# Reading a helix-turn-helix surface through binder substitutions

Target sequence: MIAVNKLKGKIAEQGMNMTTFAKSIDLDYSSLYRRLEGQVSFTVSDVKKITKVLHLENEDIVNIFFAKEIA

Starting binder sequence, a 92-residue minibinder: GMTKEEKLQAIIKTAKKIIKELLKRAKKAGNKDDIKFLKIALNVAEHPDDYSEDEIATIIAELAFLAASDKTMPKKIRKRTATKLYVAVVRL

Computed backbone of the complex, before any changes:
Amino acid sequence: MIAVNKLKGKIAEQGMNMTTFAKSIDLDYSSLYRRLEGQVSFTVSDVKKITKVLHLENEDIVNIFFAKEIA
Amino acid sequence: GMTKEEKLQAIIKTAKKIIKELLKRAKKAGNKDDIKFLKIALNVAEHPDDYSEDEIATIIAELAFLAASDKTMPKKIRKRTATKLYVAVVRL
Repeated sequence: MIAVNKLKGKIAEQGMNMTTFAKSIDLDYSSLYRRLEGQVSFTVSDVKKITKVLHLENEDIVNIFFAKEIA
Repeated sequence: GMTKEEKLQAIIKTAKKIIKELLKRAKKAGNKDDIKFLKIALNVAEHPDDYSEDEIATIIAELAFLAASDKTMPKKIRKRTATKLYVAVVRL
């Protein structure tokens, strides 16, 4: 389970809405929604794209996508 | 700067060390499911030319999640080791 609210915060910092964000990482909106709801996991490919689009630092990557593991 | 190929080789080298350590611990614990996965992961790391980059990245990410959950390691070492591996594969 990822830290969805932290991810949403980073998206908002970049001035994107969810439709624009989904397109930026090669997902349609419903595919993004299923990942945010936890129905489908973000792949490593997804996380790589998100990292580039949102300019995430290593700490951000860990706190969003590896949060439960380090808790 | 390292090239992508150099980064991949460094990640594989690190993963081999972690796989061997986790395999030792899984055998001591009698965890058959972990042993099975770790043997597959070791084969991938030893023969990376037989697998796509996506397959390698997937296995290494799964390895990082497994390393994070290995309660036979001290918590601080477990978290540090797993975190380094996960970030490295995401940055690849």

The target is a helix-turn-helix transcriptional regulator, a DNA-binding protein; the sequence shown may be one domain of it. All structures and outcomes here are computed, not measured, so any effect on binding is a prediction.

The site is mostly greasy. Target helices supply Val44, Val47, Ile61, Val62, Phe65, Phe66 and Ile70, interspersed with polar or charged Lys48, Thr51, Asn58 and Glu69. Loops add Leu56, Glu57 and Ala71.

The starting binder meets this surface with helices 3 and 4. Its Ala64, Phe65 and Ala68 lie against the target's Phe66, while its Tyr86 reaches Ile61, Phe65 and Phe66. At one end, its Arg91 hydrogen-bonds to Asn58 and to the backbone of Leu56; at the other, its Lys79 hydrogen-bonds to the backbone of Ile70.

Each trial changes the template, meaning the best design so far. Only a predicted improvement replaces it.

## Trial 1: K79L + A82M + V89W

Q: What happens when three helix 4 positions take larger or greasier side chains?

A: The trio is expected to hurt binding badly, so the template stays. Leu79 still touches the target's Ile70 and adds Val62, but the hydrogen bond to the Ile70 backbone is gone. Met82 adds Val62 to Phe66, and Trp89 stays at the margin of Val44 and Lys48, as Val89 does. Leucine's side chain cannot hydrogen-bond, which may be part of the cost; the three effects cannot be separated.

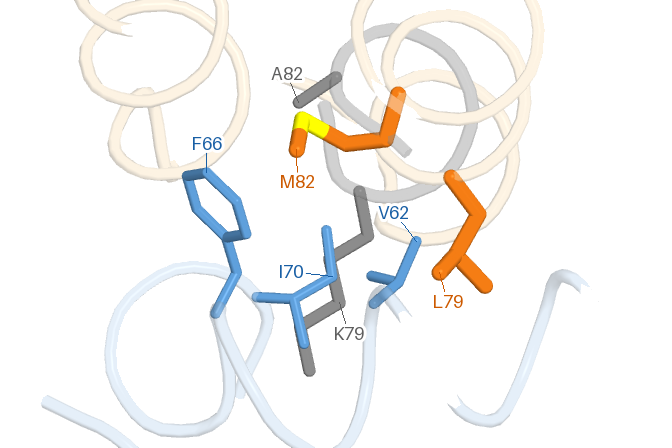
Close-up of K79L and A82M near target residues Val62, Phe66 and Ile70, with the old binder laid onto the new pose: old side chains gray, new ones orange, target residues blue. Each close-up shows one of several predicted models, with close polar atoms joined by dashes; only those that persist from model to model count as bonds in the text.

## Trial 2: A61K + A68Q

Q: Can two helix 3 alanines become long polar residues?

A: This pair is a much poorer predicted binder, and the template is unchanged. In the template, Ala68 rests against the target's Phe66 and Glu69, and Ala61 sits at the edge of Val44. The model finds no reliable placement for the new version, so its contacts cannot be read. Perhaps a larger, polar side chain suits the spot beside Phe66 poorly.

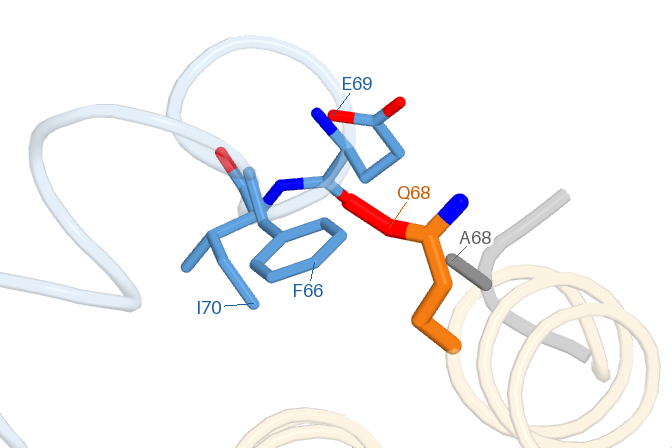
Close-up of A68Q with target residues Phe66, Glu69 and Ile70.

## Trial 3: K75R + L92A

Q: Does arginine improve on lysine at 75, with a smaller residue at 92?

A: The modelled interaction gets weaker, and the template holds. Yet Arg75 gains a hydrogen bond to the backbone of the target's Ala71, where Lys75 has only a marginal contact. Ala92, in the binder's final loop, stays as peripheral to Lys48 as Leu92. These contacts do not explain the loss.

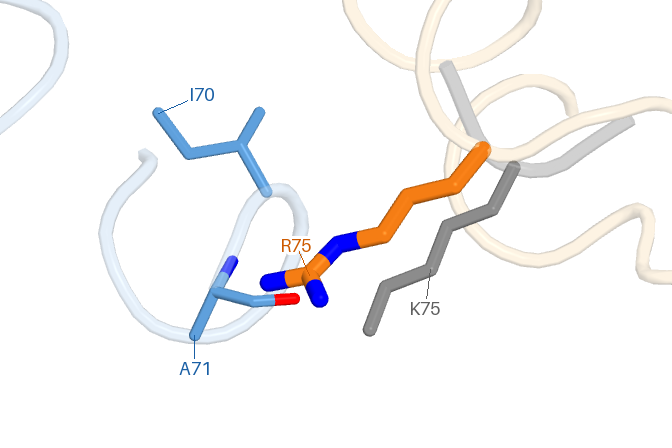
Close-up of K75R with target residues Ile70 and Ala71.

## Trial 4: E53K + F65Y + R91I

Q: What if a charge flips at 53, a hydroxyl appears at 65, and arginine gives way to isoleucine at 91?

A: Together these are predicted to diminish binding greatly; the template stays. Glu53 has no steady target contact, Phe65 covers the target's Phe66 and Glu69, and Arg91 makes its two hydrogen bonds while lying on Ile61. No trustworthy pose emerges afterwards. Isoleucine cannot replace arginine's hydrogen bonds, a likely but unisolated cost.

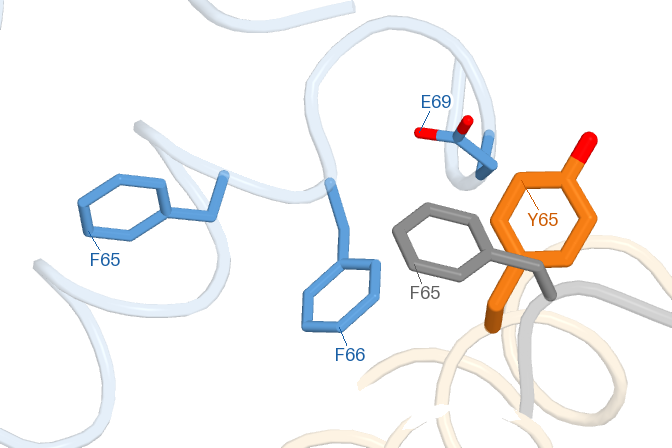
Close-up of F65Y with target residues Phe65, Phe66 and Glu69.

## Trial 5: F65Y + K75H

Q: How does tyrosine at 65 fare with histidine at 75?

A: Predicted binding is essentially unchanged, so the template is kept. The binder's Tyr65 retains the contacts with the target's Phe66 and Glu69 and adds a hydrogen bond to the backbone of the target's Phe65. His75 loses Lys75's slight contact with Ala71. Tyrosine keeps the aromatic ring, which probably explains why the packing survives.

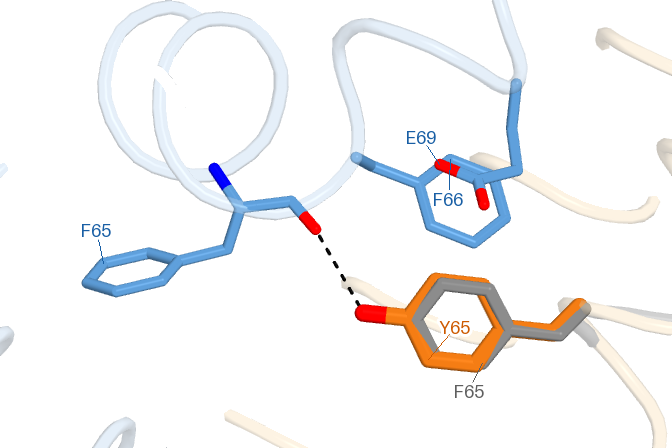
Close-up of F65Y, here tried alongside K75H, with target residues Phe65, Phe66 and Glu69.

## Trial 6: E53L + K75A + L92K

Q: Can a lysine at 92 make use of the loop beside the target's Lys48?

A: The combination is expected to hurt binding severely, leaving the template in place. Lys92 now lies against the target's Lys48, and two positive charges so close should repel. Leu53 touches nothing, like Glu53, and Ala75 has only a slight contact with Ile70. Arg78 gains a hydrogen bond to the Glu69 backbone, but that does not rescue the prediction.

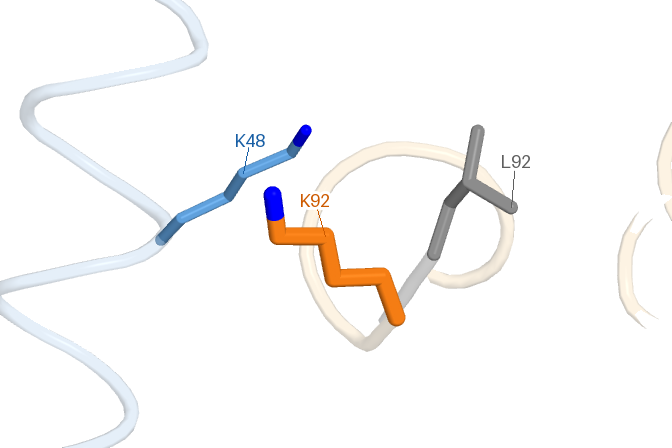
Close-up of L92K with target residue Lys48.

## Trial 7: F65R + K84Q

Q: What does a positive charge at 65 do, with glutamine at 84?

A: This is a better predicted binder and becomes the new template. Arg65 keeps Phe65's contacts with the target's Phe66 and Glu69, then adds a salt bridge to Glu69 and a hydrogen bond to the backbone of the target's Phe65. Position 84 has no steady target contact either way. Opposite charges at 65 and Glu69 plausibly help, though the pair is untested apart.

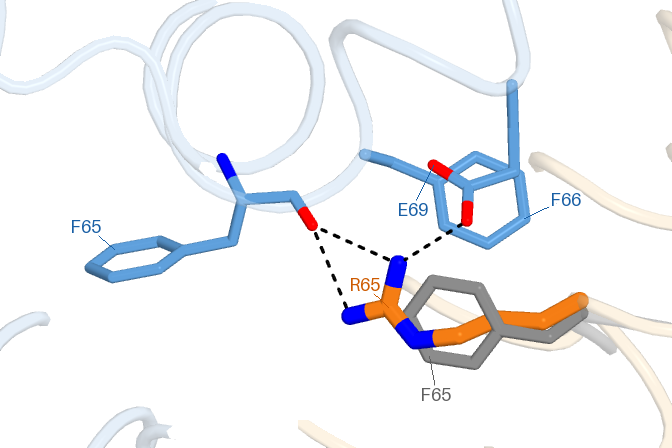
Close-up of F65R with target residues Phe65, Phe66 and Glu69.

## Trial 8: A61F + V89Q

Q: Would a large aromatic at 61 and a polar residue at 89 gain ground?

A: They are predicted to diminish binding strongly, and the template remains. Phe61 does reach the target's Phe66, and Gln89 stays marginal to Lys48. Elsewhere, Arg65 loses its backbone hydrogen bond, Ala68 its contact with Glu69, and Thr83 its contact with Val62. Phenylalanine's bulk may disturb these neighbors.

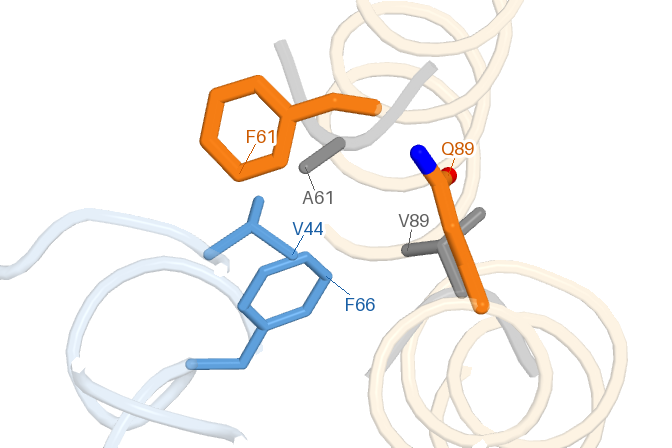
Close-up of A61F and V89Q with target residues Val44 and Phe66.

## Trial 9: A57L + V89W + R91K

Q: Can lysine stand in for arginine at 91 while 57 and 89 grow?

A: The modelled interaction gets far weaker, and the template stays. Lys91 keeps both hydrogen bonds, to Asn58 and the Leu56 backbone, but leaves Ile61. Leu57 and Trp89 remain peripheral despite their size. Arg65 also loses its backbone hydrogen bond. Added bulk may cost more than it returns here, though no substitution is isolated.

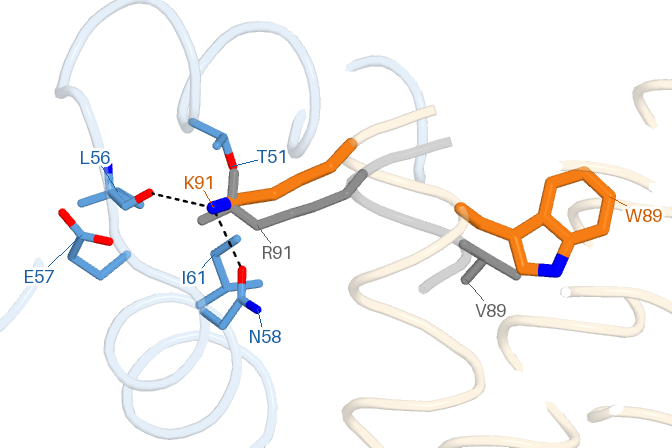
Close-up of R91K and V89W with target residues Thr51, Leu56, Glu57, Asn58 and Ile61.

## Trial 10: A64G + V89M + V90I

Q: What follows from trimming 64 and enlarging 89 and 90?

A: The result is a far poorer predicted binder; the template is unchanged. The larger residues do find more surface: Met89 meets Val44 and Phe66, and Ile90 extends from Val47 and Ile61 to Lys48, Thr51 and Phe66. But Gly64, with no side chain to offer, loses the target's Phe66, and Arg65 loses its packing there and on Glu69. New contacts evidently do not guarantee a gain.

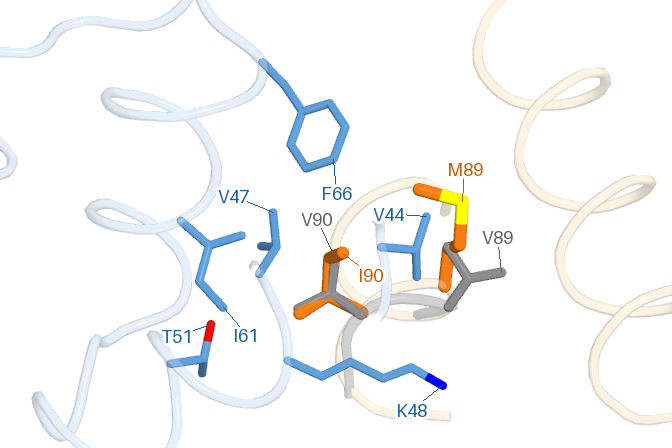
Close-up of V90I and V89M with target residues Val44, Val47, Lys48, Thr51, Ile61 and Phe66.

## Trial 11: A82F + R91S

Q: Does an aromatic at 82 pair well with a small polar residue at 91?

A: Binding is predicted to suffer heavily, so the template is retained. Phe82 spreads over the target's Val62 and Phe66, yet Ala64 loses Phe66. Ser91 gives up both hydrogen bonds and only grazes Asn58 and Ile61. Serine is probably too short to replace arginine, although A82F may share the blame.

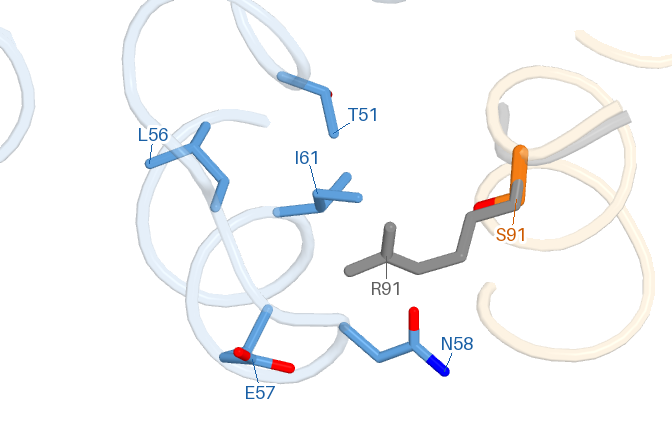
Close-up of R91S with target residues Thr51, Leu56, Glu57, Asn58 and Ile61.

## Trial 12: A57M + Y86F

Q: Is the tyrosine hydroxyl at 86 needed, with methionine at 57?

A: Predicted binding barely moves, and the template is kept. Phe86 touches the same target residues as Tyr86: Ile61, Phe65 and Phe66. Met57 stays marginal, near Val44. The aromatic ring, rather than the hydroxyl, seems to supply the packing at 86.

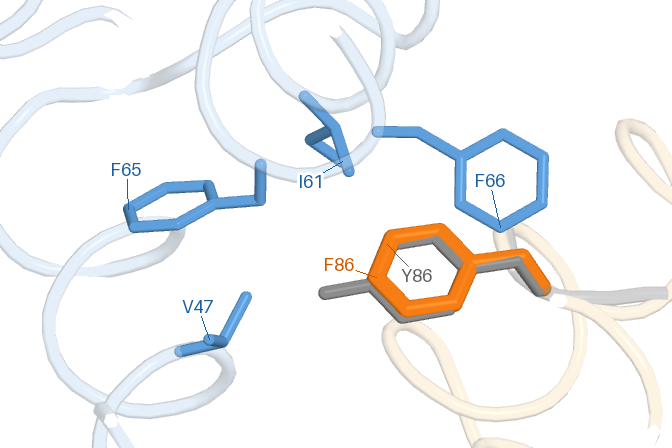
Close-up of Y86F with target residues Val47, Ile61, Phe65 and Phe66.

## Trial 13: I19T + T83A + Y86F

Q: What if Y86F returns with a smaller residue at 83 and a polar one at 19?

A: The trio is expected to help, and it becomes the new template. Ala83 keeps Thr83's contacts with the target's Val62 and Phe66, and Phe86 keeps all of Tyr86's. Val87 now reaches Ile61, and Val90 reaches Lys48. Position 19, in helix 1, touches nothing before or after. A smaller, less polar residue at 83 may suit this greasy patch, but the gain belongs to the group.

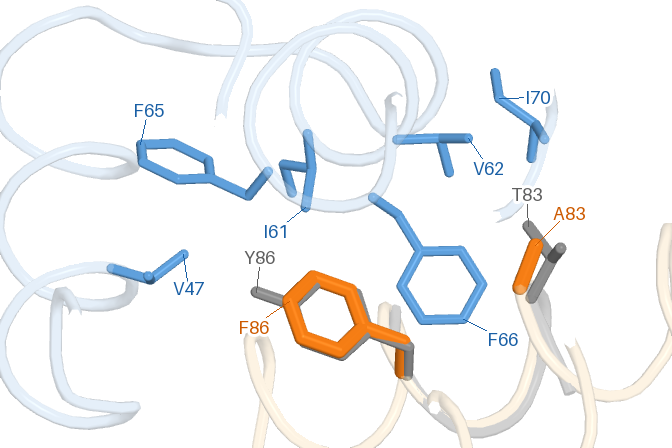
Close-up of Y86F and T83A with target residues Val47, Ile61, Val62, Phe65, Phe66 and Ile70.

## Trial 14: R65K + F86L + V89A

Q: Will lysine do at 65, and leucine at 86?

A: The set is a poorer predicted binder, and the template stands. Lys65 keeps only the target's Phe66, losing the Glu69 salt bridge and the backbone hydrogen bond. Leu86 loses the target's Phe65, while Ala89 remains marginal. Lysine carries arginine's charge, so charge alone does not seem to secure the contacts at 65.

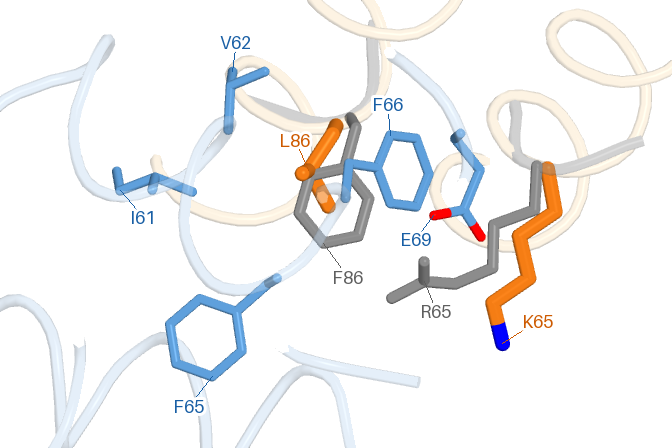
Close-up of F86L and R65K with target residues Ile61, Val62, Phe65, Phe66 and Glu69.

## Trial 15: R65M + V87I + R91K

Q: Can methionine replace the arginine at 65 while 87 and 91 also change?

A: Binding is predicted to drop sharply; the template stays. Met65 still covers the target's Phe66 and Glu69 but, being uncharged, cannot form the salt bridge. Ile87 trades Ile61 for Val62. Lys91 keeps Asn58 but loses the Leu56 backbone. Lost polar contacts are a plausible cause, shared between 65 and 91.

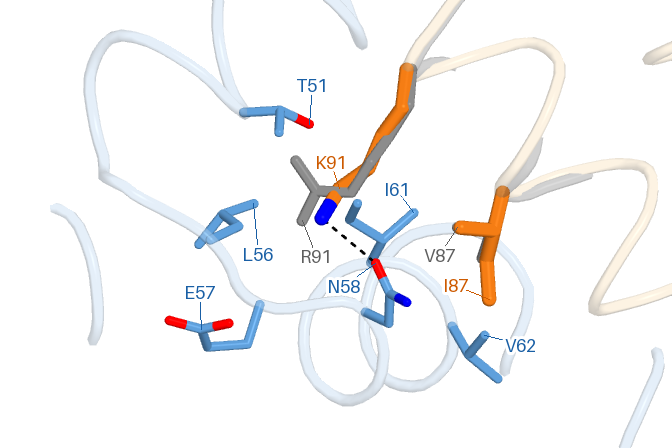
Close-up of R91K and V87I with target residues Thr51, Leu56, Glu57, Asn58, Ile61 and Val62.

## Trial 16: T58A + A61V + A82P

Q: How do a modest enlargement at 61 and a proline at 82 fare, with alanine at 58?

A: The modelled interaction gets weaker, and the template is unchanged. On contacts alone this is surprising: Val61 now rests firmly on the target's Val44, Pro82 keeps Phe66, and position 58 stays marginal. Proline is usually a poor fit within a helix, which may matter at 82.

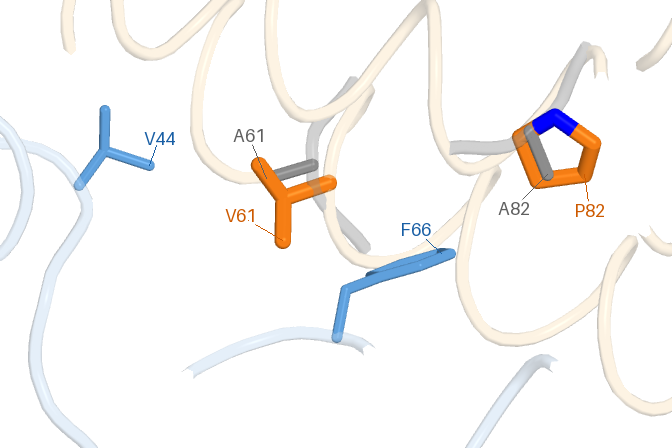
Close-up of A82P and A61V with target residues Val44 and Phe66.

## Trial 17: I11T + S69T

Q: Do substitutions away from the target matter?

A: These two are expected to hurt, so the template stays. Neither position has a steady target contact before or after. Val87 loses Ile61 while Lys79 gains packing on Ile70, shifts too small to explain the result.

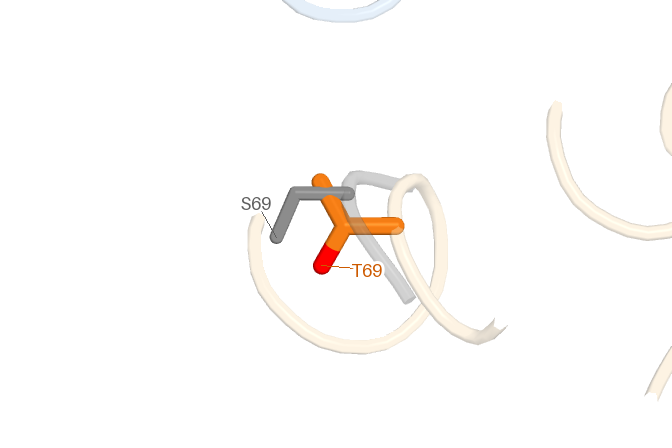
Close-up of S69T, where no target residue is close enough to be drawn.

## The final design

Final binder sequence: GMTKEEKLQAIIKTAKKITKELLKRAKKAGNKDDIKFLKIALNVAEHPDDYSEDEIATIIAELARLAASDKTMPKKIRKRTAAQLFVAVVRL

The best design is the template from trial 13, carrying F65R + K84Q + I19T + T83A + Y86F. It is predicted to bind far better than the starting binder, with a confidently modelled interface.

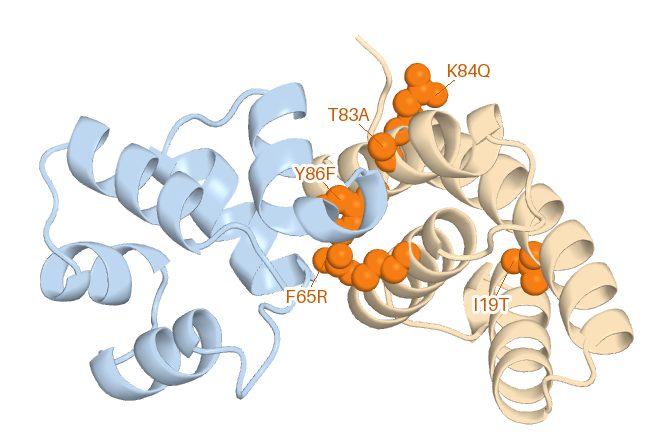
The whole final complex, target pale blue and binder pale orange, with the side chains that differ from the start shown as orange spheres.

## What this target wants from a binder

The predictions favor a close, greasy fit around the target's Phe66, with polar anchors at its edges. At 65, arginine is the favored choice, joining Phe66 packing to a Glu69 salt bridge; tyrosine matches phenylalanine, while lysine and methionine appear only in weaker combinations. At 86, an aromatic ring serves well with or without its hydroxyl, and the one set containing leucine does worse.

Small residues suit 64, 68, 82 and 83, all near Phe66. Every set that alters the alanines at 64, 68 or 82 loses ground, though always in company. Valines at 87 and 90 cover Asn58, Val47, Lys48 and Ile61; isoleucine at either appears only in much weaker sets.

Arginine at 91 looks worth keeping for Asn58 and the Leu56 backbone: isoleucine, serine and lysine all feature in strongly weakened combinations. Lysine at 79 can likewise hydrogen-bond to the backbone at the target's Ile70 or Ala71.

The predictions advise against bulk at 61 and 89, against a positive charge facing Lys48 from 92, and against judging a substitution by its new contacts alone. Since most substitutions were tried in groups, these remain leanings, not isolated effects.